Researcher: Which surface of the target does the binder cover, and what are we starting from? The target is the polyketide synthase thioesterase domain from Streptomyces.
Target sequence: MAPSPHSGLWLRLYRPASEARTRLVCFPHAGGSASYYHSVARTLAPHIEVLAVQYPGRQDRRHEPPVASLAELAAAVDDALGPWLDKPYAFFGHSMGALLAFEVVRRLEDRGERGPHRLFASGRRAPSCPRTENIHLRSDQGIVAHLKRLRSTDPMLLEDEELLAMFLPALRADYKAVETYEGSRADVGCPVTVFSGESDPLTTRAEAEAWHAHTRREAEVLFYPGGHFFLDDHAAEVLEVIRKRTAQDQDSPHEFSS
Starting binder: MEDIKEFLNEEVVNVVDDYAEKYLRKYGISNMRIIELLANFAYVVLDEKIEEYSERNENGKGGVITFEDLEEIIDKLEDRLEKLIRRLR

Modeller: The binder lays its first two helices, plus the end of the third, over a patch built from the target's loops around R12–R15, H29–S33, Q59–H63 and R151–D154, and helical residues such as Y36, H38, R42, L163 and M166. The patch mixes arginines, acids and greasy side chains. Every structure and outcome here is computed; nothing has been measured, so real binding remains unknown.

Researcher: The starting design is the current lead. What happens with M32->W, N40->M and Y43->Q together, all on the binder's helix 2?

Modeller: The predicted effect is negative, and the lead stays. W32 keeps Y36 and reaches target residues V40, L231, A235 and L239. But M40 gives up N40's hydrogen bond to Q59, and Q43 no longer touches D60. Losing polar and aromatic contacts may outweigh the added grease, though the trio can't be separated here.

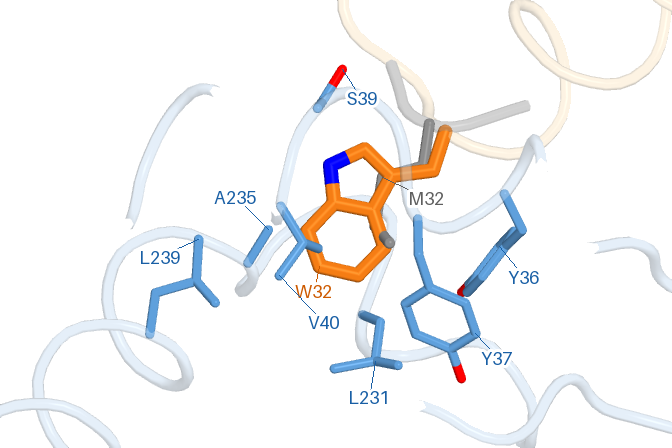
M32->W on the binder, old side chain gray and new one orange, beside target residues in blue, including Y36, L231 and A235. Here and below, any dashes link polar atoms that lie close in one sampled model; the text counts only contacts that most of the models share.

Researcher: Against the same lead, how about I29->A in the loop before helix 2, with R33->K and E48->W on that helix?

Modeller: This variant is computed to be unfavorable and is dropped. K33 still pairs with the target's D232, its hydrogen bond moving from the backbone of S152 to that of R151. A29, like I29, has no steady contact. E48 sits near E162, an awkward pairing of like charges, yet W48 hardly meets E162 either. The whole pose shifts, and the contacts don't single out a culprit.

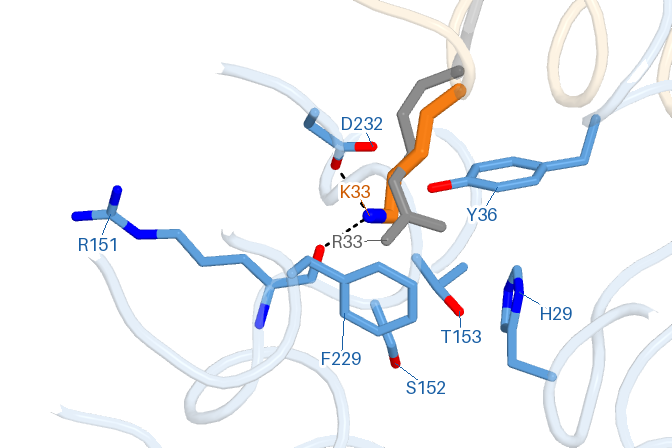
R33->K on the binder, near target residues Y36, S152, F229 and D232.

Researcher: What does M32->W do by itself?

Modeller: Roughly nothing, by the predictions, so the lead is unchanged. W32 holds on to Y36 and Y37 and adds V40, F92, L231, A235 and L239. Elsewhere, N40 loses M166 and R87 loses its salt bridge to D160. Those losses may cancel the gain from a larger aromatic side chain.

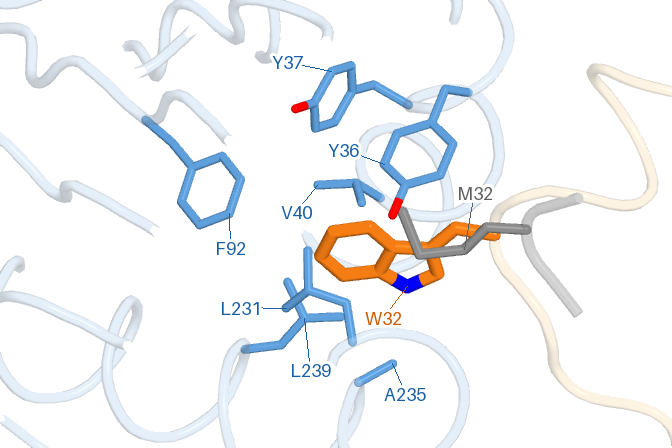
M32->W alone on the binder, among target residues Y36, Y37, F92 and L231.

Researcher: And I29->K, in the loop before helix 2?

Modeller: The predicted effect is neutral, and the change isn't kept. I29 has no steady contact in the lead, whereas K29 forms a salt bridge with the target's D233, as opposite charges can. The pose shifts, though, and D47 loses its packing on R62 while R87 loses D160. The new charge pair probably just offsets these.

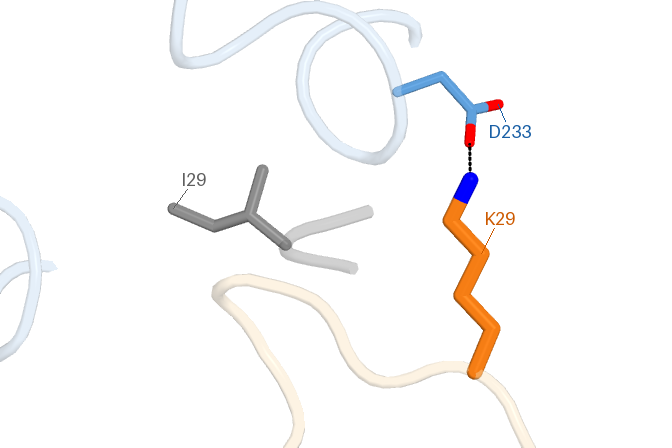
I29->K on the binder, with the old binder laid onto the new pose, near target residue D233.

Researcher: Does Y43->H on helix 2 matter?

Modeller: It is computed to make little difference, so Y43 stays. Y43 lies against the target's Q59, D60 and R62; H43 keeps the first two and loses R62. Histidine is smaller but still aromatic, which may be why so much survives.

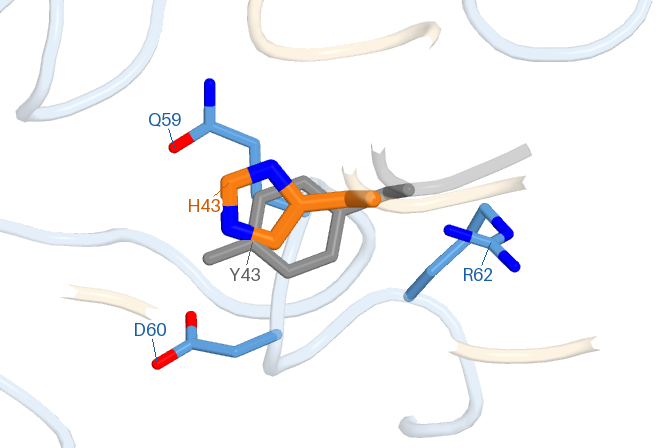
Y43->H on the binder, facing target residues Q59, D60 and R62.

Researcher: What if Y43->H comes with R33->N and I35->T, also on helix 2?

Modeller: This one is computed to be unfavorable, and the lead stands. The modelled complex has no placement that can be trusted, so new contacts can't be read. In the lead, R33 pairs with the target's D232 and I35 packs on H38. N33 lacks the positive charge and T35 is smaller and more polar, so weaker anchoring is a plausible reason. Y43->H alone is neutral, but the other two remain unseparated.

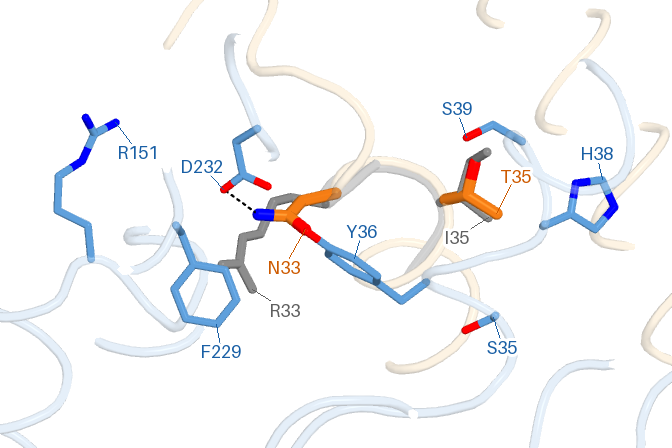
R33->N and I35->T on the binder, near target residues Y36, H38 and D232.

Researcher: Moving to helix 1, what about D18->R?

Modeller: The predicted effect is positive, and D18->R joins the current lead. Neither D18 nor R18 has a steady contact with the target. Elsewhere R87 gains a salt bridge with E162, R33 touches T153 and L84 reaches L163, while N40 loses M166. The contacts don't explain how residue 18 brings this about.

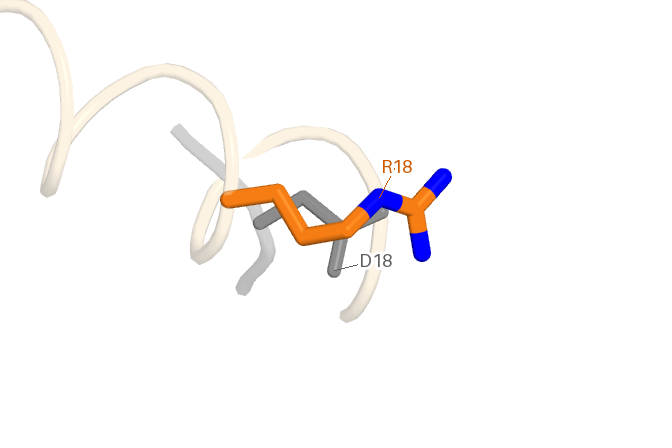
D18->R on the binder, with no target residue close enough to be drawn.

Researcher: On that new lead, what does I34->R on helix 2 do?

Modeller: It is predicted to be a step backward, and I34 is retained. I34 only grazes the target's D154, and R34 makes a salt bridge with it. Yet the pose shifts: V13 loses Y14 and H38, and D17 loses H38. One added charge pair apparently doesn't repay the disturbed helix 1 contacts.

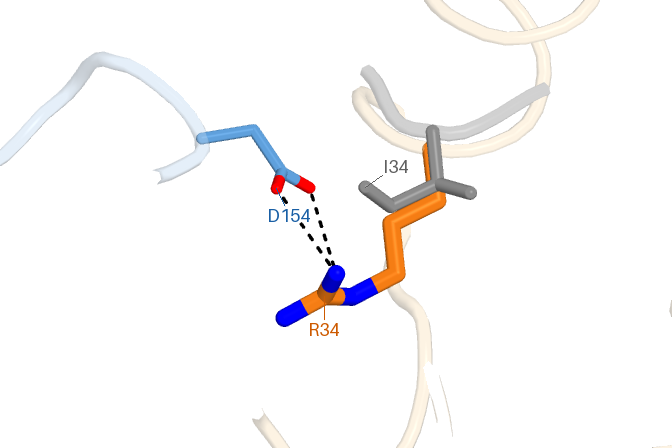
I34->R on the binder, reaching target residue D154.

Researcher: And R33->K alone?

Modeller: No real change is predicted, so R33 remains. K33 keeps the salt bridge to D232, the hydrogen bond to the backbone of S152, and packing on Y36 and F229. Both side chains are long and positively charged, which fits the even result.

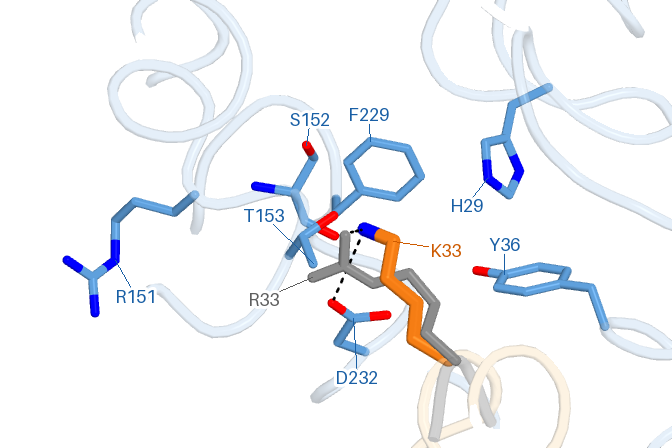
R33->K alone on the binder, near target residues Y36, S152, F229 and D232.

Researcher: What about G60->P, in a loop away from the interface?

Modeller: The predictions call it a draw, and G60 stays. Neither residue has a steady contact. D17 gains a salt bridge with the target's R15 and E21 one with R42, but V13 loses H38 and F41 loses M166. Such mixed shifts give no clear reason to prefer either.

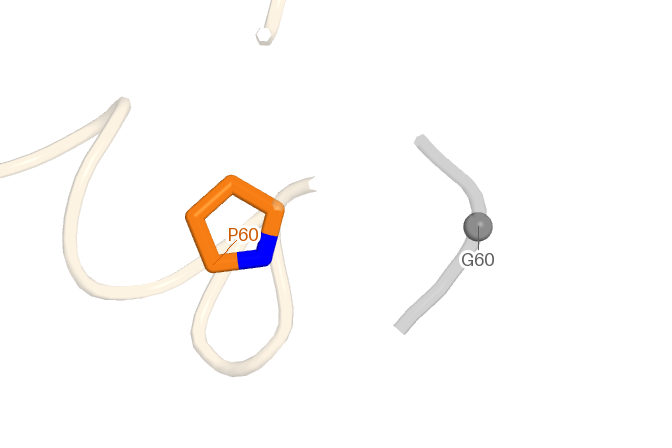
G60->P on the binder, with the old binder laid onto the new pose and no target residue close enough to be drawn.

Researcher: How does V13->R on helix 1 fare?

Modeller: The predicted effect is strongly positive, and V13->R enters the lead beside D18->R. V13 packs on the target's Y14 and H38. R13 swaps that for a salt bridge with D60, despite sitting near the like-charged R12. The pose shifts, with N9 now hydrogen-bonding to R62 and A20 packing on H38. Pairing with D60 is a likely contributor.

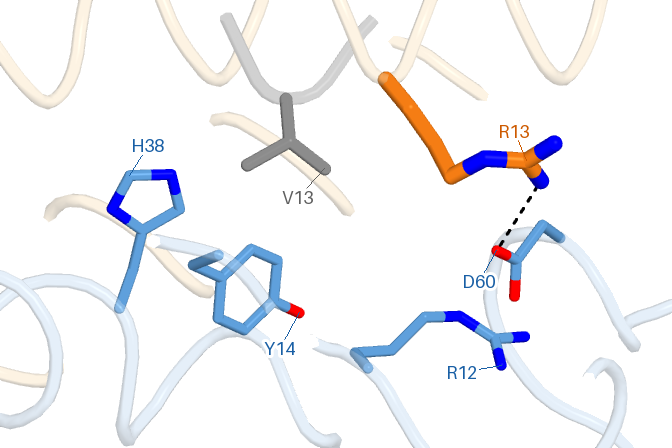
V13->R on the binder, near target residues R12, Y14, H38 and D60.

Researcher: On this lead, what about N9->W, also on helix 1?

Modeller: It is computed to be highly unfavorable, and N9 is kept. N9 packs on D60 and hydrogen-bonds to R62. W9 still packs on D60 and adds H63, but the bond to R62 is gone. A bulky, mostly greasy side chain seems a poor trade for a small polar one here.

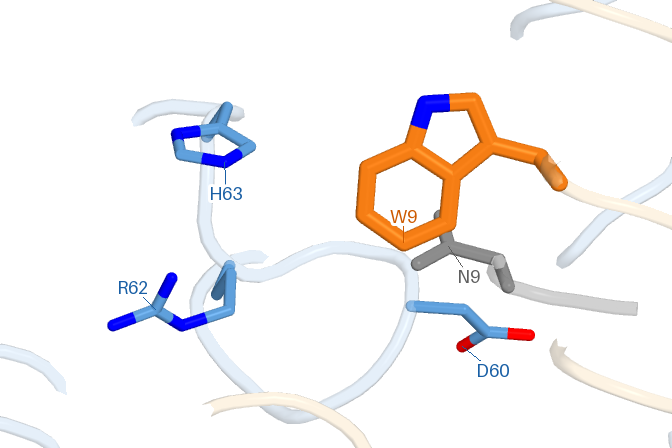
N9->W on the binder, near target residues D60, R62 and H63.

Researcher: And M32->P, R33->K and Y43->F together on helix 2?

Modeller: The trio is computed to be favorable, and all three changes enter the lead. P32 keeps Y36 but drops Y37 and V40. K33 holds D232 and hydrogen-bonds to the backbone of R151 instead of S152. F43 retains Q59, D60 and R62, as another aromatic ring might. N9 also gains a hydrogen bond to the backbone of D60. Which change matters most is unresolved; R33->K alone is neutral on an earlier lead.

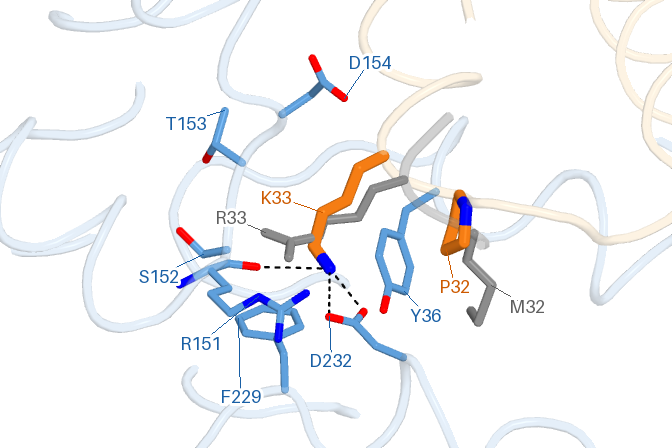
M32->P and R33->K on the binder, near target residues Y36, R151, S152 and D232.

Researcher: What does D79->E on helix 3 do?

Modeller: It is predicted to be neutral, so D79 stays. Neither side chain has a steady target contact, and both carry a negative charge, so little reason for a difference is visible.

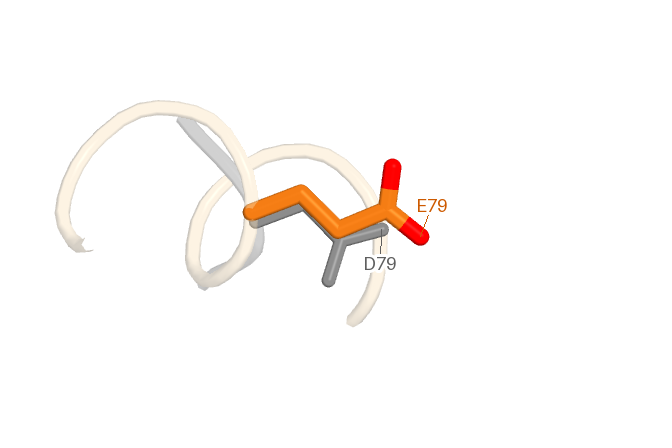
D79->E on the binder, with no target residue close enough to be drawn.

Researcher: Which design leads overall, then?

Modeller: The one carrying D18->R, V13->R, M32->P, R33->K and Y43->F, predicted to be far better than the start.
Final binder: MEDIKEFLNEEVRNVVDRYAEKYLRKYGISNPKIIELLANFAFVVLDEKIEEYSERNENGKGGVITFEDLEEIIDKLEDRLEKLIRRLR

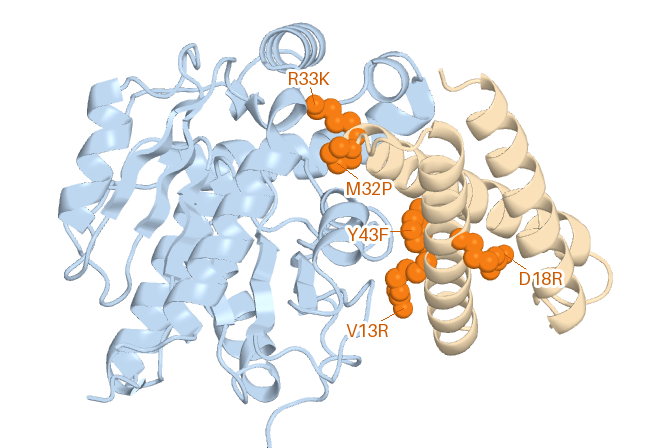
The whole final complex, target pale blue and binder pale orange, with the changed side chains as orange spheres.

Researcher: What does this target want from a binder?

Modeller: The predictions favor matching its charges first. Position 13 wants a positive side chain for D60, and position 33 a long positive one, R or K, for D232. E21 and D47 supply acids to the target's arginines R15, R42 and R62, though neither is tested by a change. Position 9 favors a small polar residue beside D60 and R62, not a bulky tryptophan.

Position 43 seems to suit an aromatic: Y and H score alike, F belongs to a favorable trio, and Q appears only in an unfavorable one. Position 32 tolerates W, while P is supported only in company. Greasy residues such as I35, F41 and V44 cover H38, L163 and M166.

What to avoid is a new contact that costs the rest of the pose, as I34->R appears to do. The benefit of D18->R is worth keeping, but its cause stays open.